The starting design was a nanobody that sat against the strands of a DUF4183 domain-containing protein from Bacillales, gripping them with all three CDR loops and part of its framework.

Target sequence: MAEKTFVNNSPATLQMTIFIRQGNEPFNQDGTVSFTLNPGESLLVSFGDPQNMFLNGLLLFTIFNGDLYSKIQFVTVASSELDNLLNINNTITITKTNTDYVISGSNV

Starting nanobody: QVQLQESGGGLVQAGGSLRLSCAASGNTSDIIALGWYRQAPGKEREFVAAIQIFGITLYADSVKGRFTISRDNAKNTVYLQMNSLKPEDTAVYYCASSNPRYWGQGTQVTVSS

Folding the sequences together gives this model.
Amino acid sequence: MAEKTFVNNSPATLQMTIFIRQGNEPFNQDGTVSFTLNPGESLLVSFGDPQNMFLNGLLLFTIFNGDLYSKIQFVTVASSELDNLLNINNTITITKTNTDYVISGSNV
Amino acid sequence: QVQLQESGGGLVQAGGSLRLSCAASGNTSDIIALGWYRQAPGKEREFVAAIQIFGITLYADSVKGRFTISRDNAKNTVYLQMNSLKPEDTAVYYCASSNPRYWGQGTQVTVSS
């Protein structure tokens, strides 16, 4: 079982879906986990199993400036910037800018 | 390359119910979310409700508890069940996708007092 902390550093409620990798190869999918992050909330999320401990991506579903907003980011290349962001870091933070939601990673 | 077709609009008494449908056709594989906006005469278009491909929903505060969005994957169709309707809900209701953004033609909902 893998664990990762997701932090909502924005004023909006975020409906999150994460995509679980099957094994080590980014092409293979092992299902999804969905959860809600209220403004300012941090949530420790458990996912996968000993053979399926990596993420392939995420879907952010929320409201931006009064409009429906969705953003999907999906790993297509092993060791890409997104692959490293999602899979080297124990904490993923979502921040709202004037123009978008931005995803960053850290270790705490 | 995506067509969205609304149906189910009409005239209803305050406190009544209507169910809107939005059927999607064409190259729908890129559609992550479908939902509803509405526009009353002389007002800006506003978000109502949406549902994403895994069934997670969003609602505007003004409709929470009264409206329910759902989808039927077999029919590629999204529904908006509107209960406890108020005259303030009178508008043209548009089906829309999130990204890329496509729009339907709209269906009129009129709630009489």
């Amino acid at each position: 079982m893998a664990e990762k902390t997701f932090v909502n550093n924005s004023p909006a409620t975020l409906q999150m879906t994460i995509f679980i990798r099957q094994g080590n190869e980014p092409f293979n999918q092992d299902g999804t986990v969905s959860f809600t992050l209220n403004p300012g909330e941090s949530l420790l999320v458990s996912f996968g199993d000993p053979q399926n401990m990596f993420l392939n991506g995420l879907l952010l579903f929320t409201i931006f400036n009064g409009d429906l907003y969705s953003k999907i980011q999906f790993v297509t290349v092993a060791s890409s910037e997104l692959d490293n962001l999602l899979n080297i870091n124990n904490t993923i933070t979502i921040t709202k800018t004037n123009t978008d939601y931005v995803i960053s990673g850290s270790n705490v | 390359q995506v067509q969205l077709q609304e149906s189910g609009g009409g005239l209803v008494q305050a406190g009544g119910s209507l169910r809107l449908s939005c059927a999607a056709s064409g190259n729908t594989s890129d559609i992550i979310a479908l939902g509803w906006y509405r526009q009353a005469p002389g007002k800006e278009r506003e978000f109502v409700a949406a549902i994403q491909i895994f069934g997670i929903t969003l609602y505007a505060d003004s409709v929470k508890g009264r409206f329910t969005i759902s989808r039927d994957n077999a029919k590629n169709t999204v529904y908006l069940q509107m209960n406890s309707l108020k005259p303030e809900d009178t508008a043209v209701y548009y089906c829309a996708s999130s990204n890329p953004r496509y729009w339907g033609q709209g269906t009129q909902v009129t709630v009489s007092s």

All structures and effects on binding described here were computed, not measured. Residues are numbered sequentially along each chain, without an antibody scheme.

In CDR1, I32 rested on target L59 and I72, and A33 on target F61. CDR2 spread across target Q15, T17, F19, T32 and neighboring residues, while framework Y37 and F47 and CDR3's S98 met the stretch from target I63 to S70. Each variant was made from the best design so far, called the template.

A50F gave the template a large advantage in predicted binding. The CDR2 alanine had lain against target L68, and with phenylalanine no reliable pose emerged, suggesting too little room for a ring.

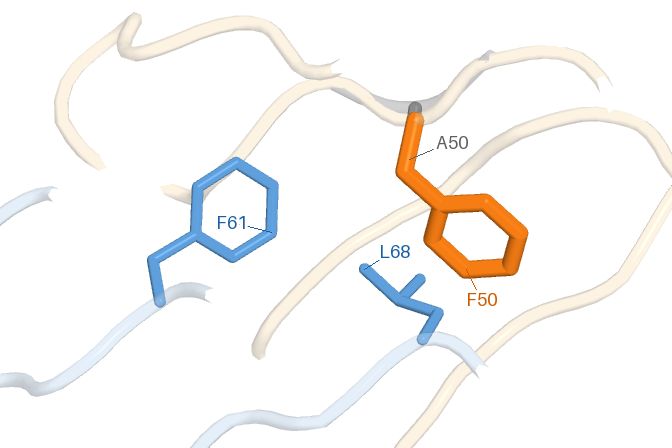
A50F laid onto the template's pose near target F61 and L68, with the old side chain gray, the new one orange and target residues blue. Throughout, dashed lines are the polar contacts of just the one model drawn; the description keeps to bonds found in a majority of the models.

With A33I, the modelled interface was worse than the template's. Isoleucine still met target F61, and N99 gained a hydrogen bond to target S70. However, Y37 lost its bond to the target L68 backbone, and F54 and S98 lost packing, as though the extra bulk had shifted the binder.

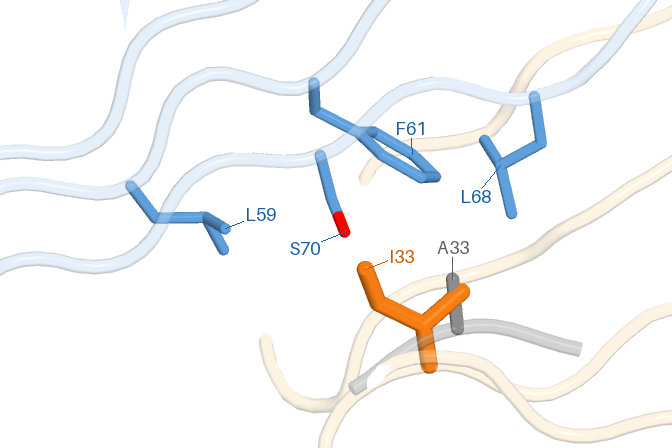
A33I with target L59, F61, L68 and S70.

A33M/I56S made a much weaker predicted binder. It lengthened the side chain facing target F61 and shortened the CDR2 residue that had covered target Q15 and S34. The model could not place it confidently, and either change might be responsible.

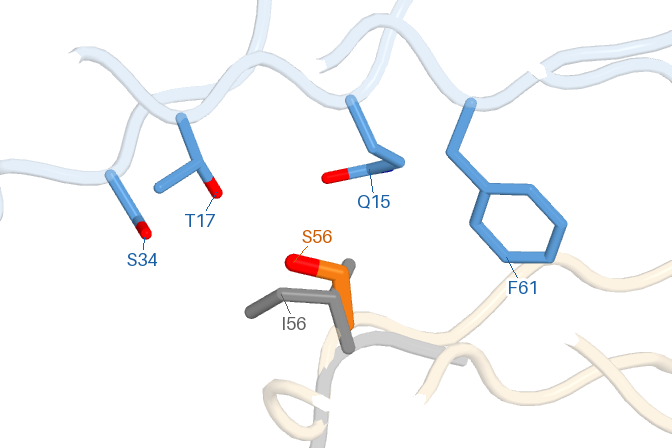
I56S with target Q15, T17, S34 and F61.

A33I/A50S was predicted to bind far more loosely, again without a dependable pose. Since A33I alone had done less damage, serine probably added to it, perhaps by putting a hydroxyl against the nonpolar target L68.

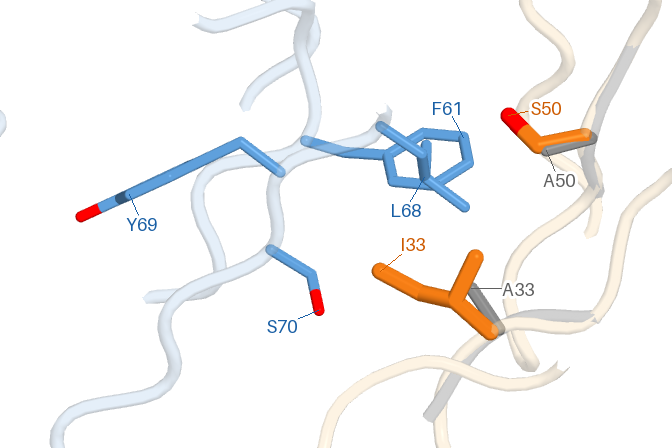
A33I/A50S laid onto the template's pose near target F61, L68, Y69 and S70.

Under I51T/N99D, computed affinity fell. Position 51 in CDR2 only brushed target F61 before and after. In CDR3, asparagine had grazed target S70, and aspartate also grazed K71 and I72. Such faint contacts do not explain the drop.

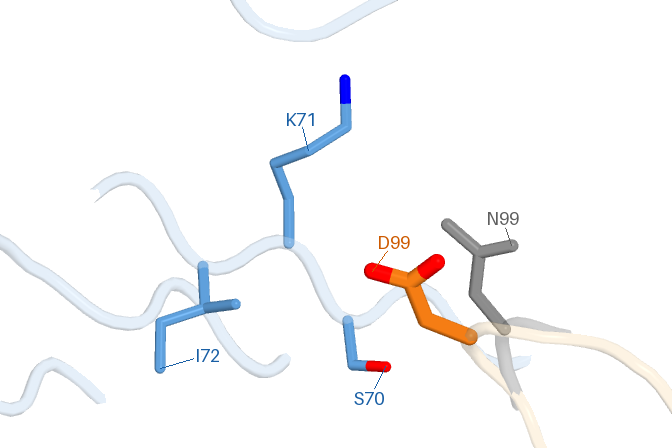
N99D with target S70, K71 and I72.

I51V/G55D took the predicted advantage and became the template. Valine still only skimmed target F61, and position 55 had no lasting target contact as either residue. N99 gained a hydrogen bond to the target S70 backbone, so the benefit may have been indirect, and it cannot be assigned to either change.

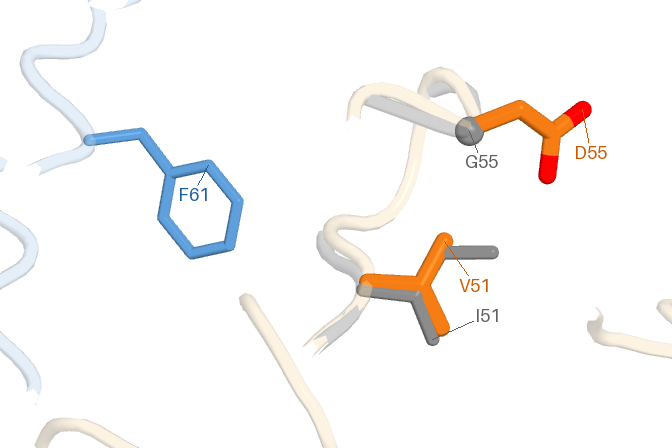
I51V/G55D with target F61.

The interface computed for A33V/S98N was poorer than the template's. Valine reached target L68 as well as F61, and asparagine kept serine's contacts with target L68 and S70. Yet Y37 and R101 both lost hydrogen bonds to the target L68 backbone, and F54 left target L59, echoing the disruption under A33I.

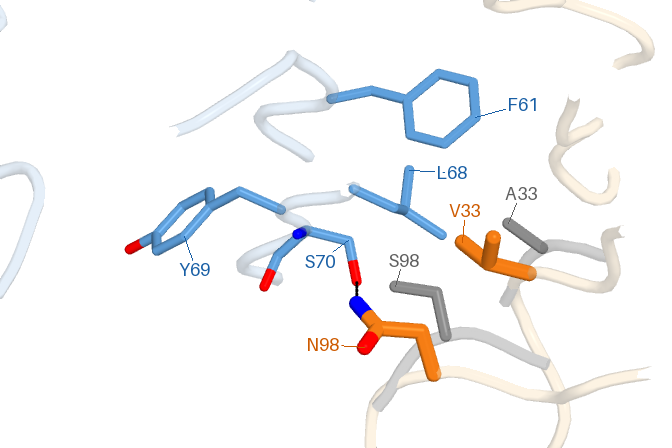
A33V/S98N with target F61, L68, Y69 and S70.

Q52T/F54Y was a far weaker binder in the prediction. Threonine stayed on target F61 but lacked glutamine's hydrogen bond to target T17. Tyrosine kept phenylalanine's contacts with target F19, T32 and L59 and added T17, while N99 lost its backbone bond to target S70. Burying tyrosine's hydroxyl may have been costly, though the change was not tested alone.

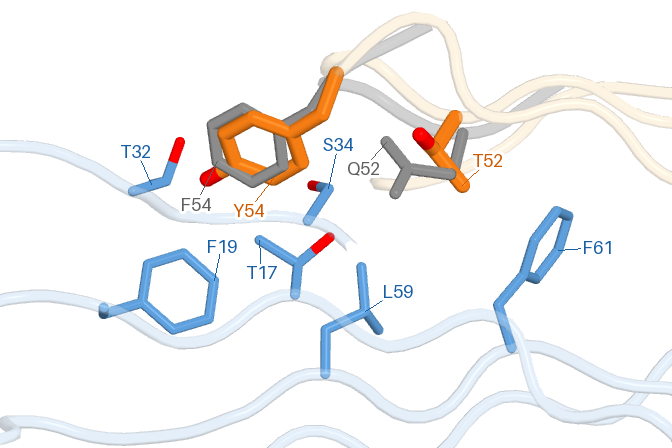
Q52T/F54Y with target T17, F19, T32, S34, L59 and F61.

F54K/L58M was expected to bind much less tightly, and its pose was uncertain. In the template, F54 lay on a largely nonpolar patch and L58, also in CDR2, on target F61 and T62. A charged lysine seems a poor substitute for that ring, but methionine may have contributed too.

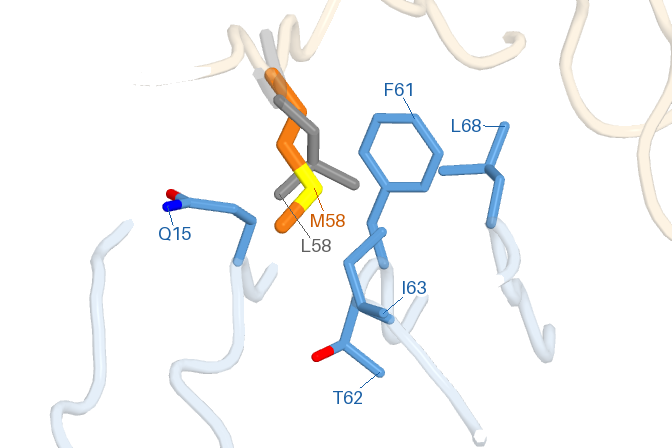
L58M with target Q15, F61, T62, I63 and L68.

I32V/L58F sent predicted affinity sharply downward. It trimmed the side chain on target L59 and I72 and enlarged the one on target F61 and T62. With no trustworthy pose, lost packing and crowding both remain possible causes.

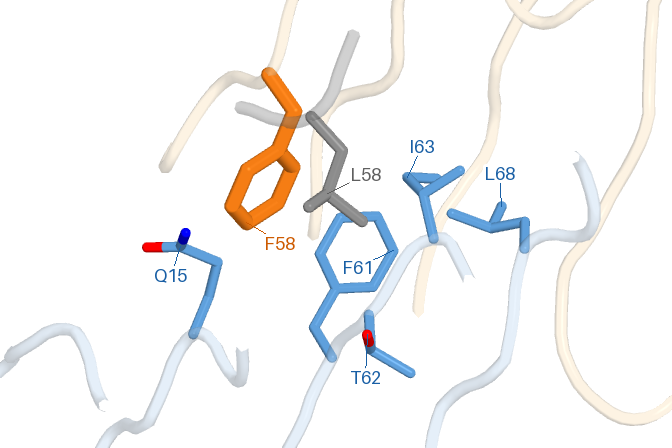
L58F with target Q15, F61, T62, I63 and L68.

Against A50L, the template held a wide predicted lead. Alanine here touched both target F61 and L68, whereas leucine yielded no settled pose. As with phenylalanine, being hydrophobic apparently could not make up for being too big.

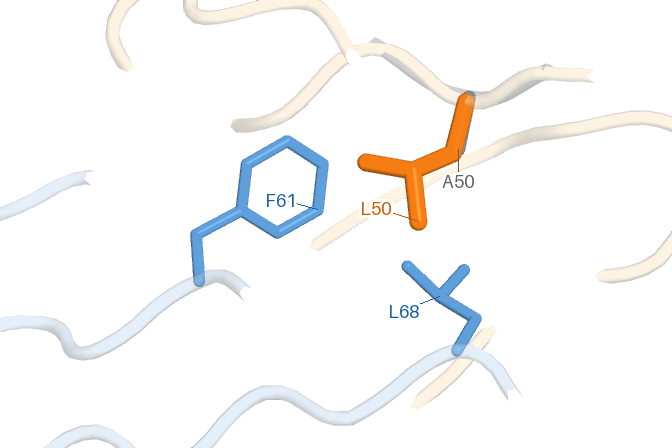
A50L laid onto the template's pose near target F61 and L68.

Q52N/L58I improved the modelled interface, and both changes were carried forward. Asparagine stayed on target F61 without the hydrogen bond to target T17, so that bond was evidently dispensable. Isoleucine kept leucine's contacts and added target Q15 and I63, although I56 let go of target S34. Branching closer to the backbone may suit this surface, but the pair shares the credit.

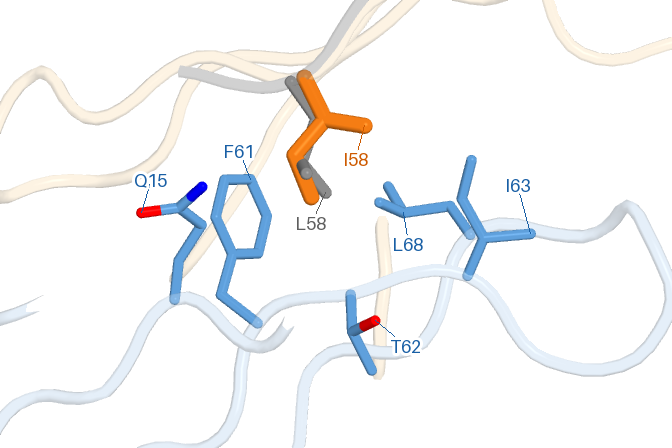
L58I with target Q15, F61, T62, I63 and L68.

N52D/I58F came out as a much weaker predicted binder. Both new residues touched the same target residues as before, so the contacts offer no explanation. A charge beside target F61 or an oversized ring at 58 could each carry a cost.

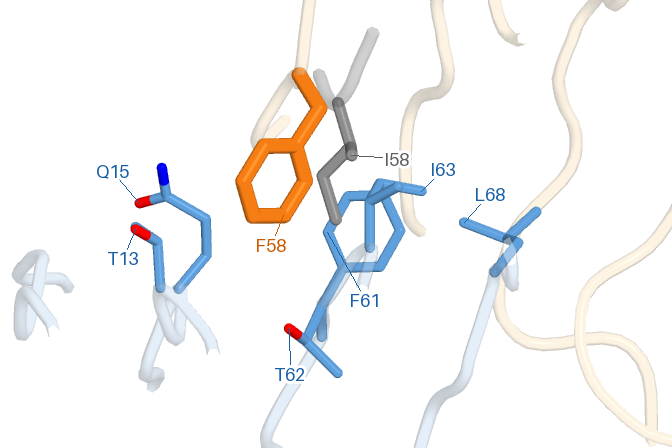
I58F with target T13, Q15, F61, T62, I63 and L68.

T57L/N99Q was predicted to bind about as well as the template, which stayed in place. Position 57 in CDR2 gave up a marginal touch on target F61, and glutamine bonded to the target backbone at I72 instead of S70. I32 also left target I72, and R101 lost its bond to the target L68 backbone, apparently at little net cost.

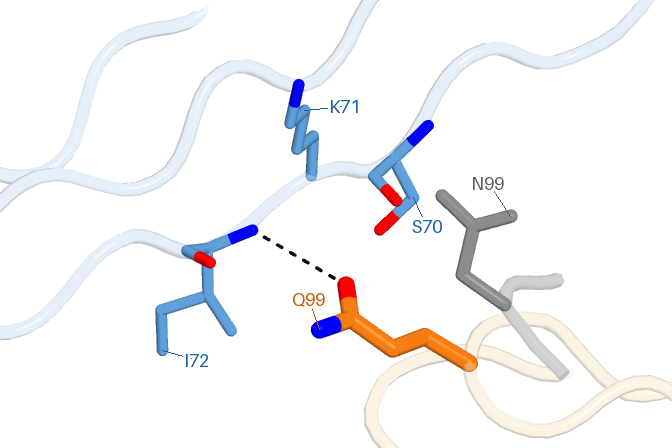
N99Q with target S70, K71 and I72.

With I32T, predicted affinity rose, making this the new template. Isoleucine had been resting on target S70 and I72. Threonine lay against target L59 and hydrogen-bonded to both the side chain and backbone of target S70, while N99 gained contact with target K71. Threonine keeps a branched shape but adds a hydroxyl, which likely suits this boundary between nonpolar and polar surface.

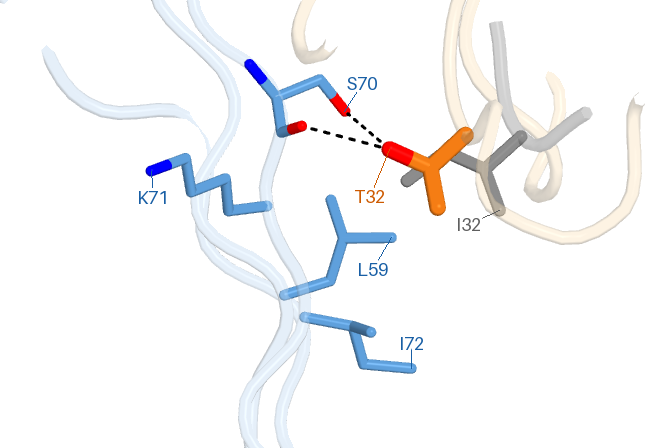
I32T with target L59, S70, K71 and I72.

I56N/S98Q left the template far ahead in computed binding. Asparagine stayed on target F61 but traded packing on target Q15 for a hydrogen bond to target T17, and glutamine kept serine's contacts. The T57 backbone bonded to target Q15, but I58 lost that residue and N99 lost target K71. The new bonds seemingly did not repay the lost packing.

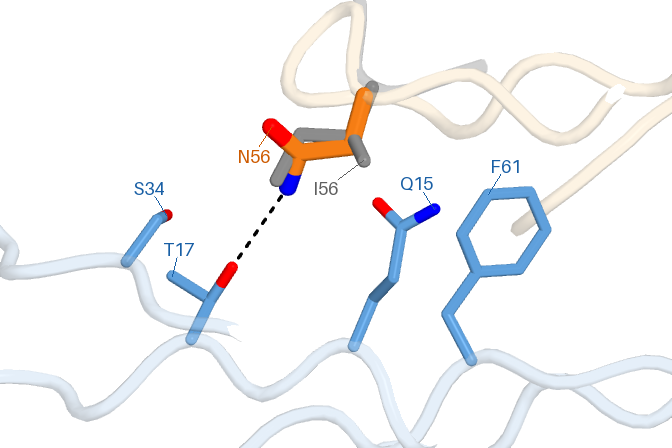
I56N with target Q15, T17, S34 and F61.

A33G made the predicted interface much worse. Without the methyl group, position 33 only grazed target F61 and S70. A50 also lost target F61, and the binder's T32 lost its bond to the target S70 backbone. Y37 switched its bond from target G66 to D67, and F47 gained target L68. Glycine probably left a gap and a looser loop.

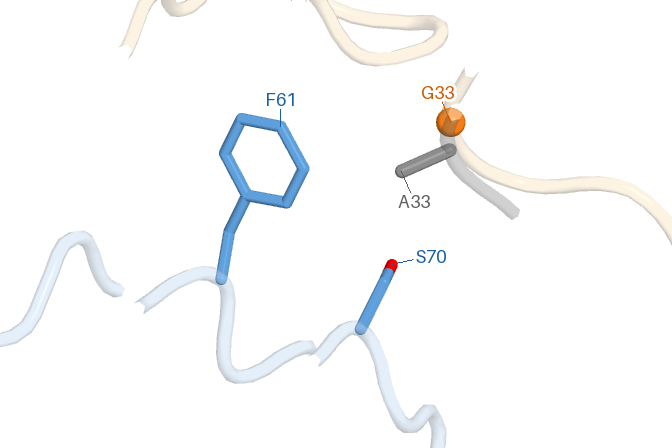
A33G with target F61 and S70.

T32V/F54Y gave a weaker predicted binder than the template. Valine, similar in shape but lacking the hydroxyl, lost both bonds to target S70 and moved from target L59 to I72, while N99 lost target K71. Tyrosine kept all of phenylalanine's contacts. The missing bonds are a plausible cause, though tyrosine may share the blame.

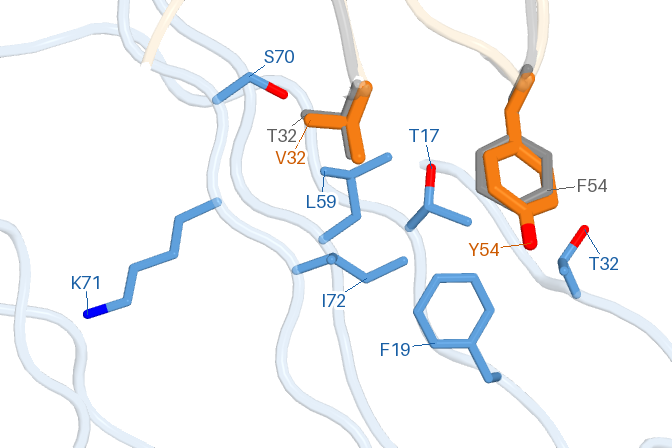
T32V/F54Y with target T17, F19, T32, L59, S70, K71 and I72.

The best design overall was therefore I32T/I51V/Q52N/G55D/L58I. It was predicted to bind far better than the start, with a confidently modelled interface.

Final nanobody: QVQLQESGGGLVQAGGSLRLSCAASGNTSDITALGWYRQAPGKEREFVAAVNIFDITIYADSVKGRFTISRDNAKNTVYLQMNSLKPEDTAVYYCASSNPRYWGQGTQVTVSS

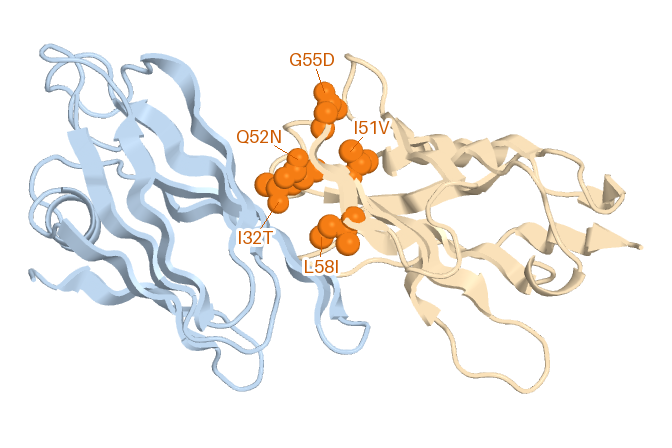
The final complex, with the target pale blue, the binder pale orange and side chains that differ from the start as orange spheres.

For this target, the predictions favor a close fit around its F61 and L68, bordered by hydrogen bonds. Binder positions 33 and 50 did best as alanine: larger residues fared worse at both, as did glycine at 33. Threonine at 32 has direct support, pairing with target S70, while Y37, N99 and R101 bond to the target backbone at G66, L68 and S70. F47 covers target I63, and a small serine at 98 fits against target L68 and S70.

In CDR2, where the evidence comes from paired changes, the predictions favor neutral asparagine at 52, phenylalanine at 54 over target F19 and L59, and isoleucine at 56 and 58 over target Q15 and F61. V51 and D55 arrived together and offer little direct contact. The predictions argue against charge at 52 or 54, tyrosine at 54, small polar residues at 56 and a ring at 58. Above all, they discourage adding bulk where an alanine already fits.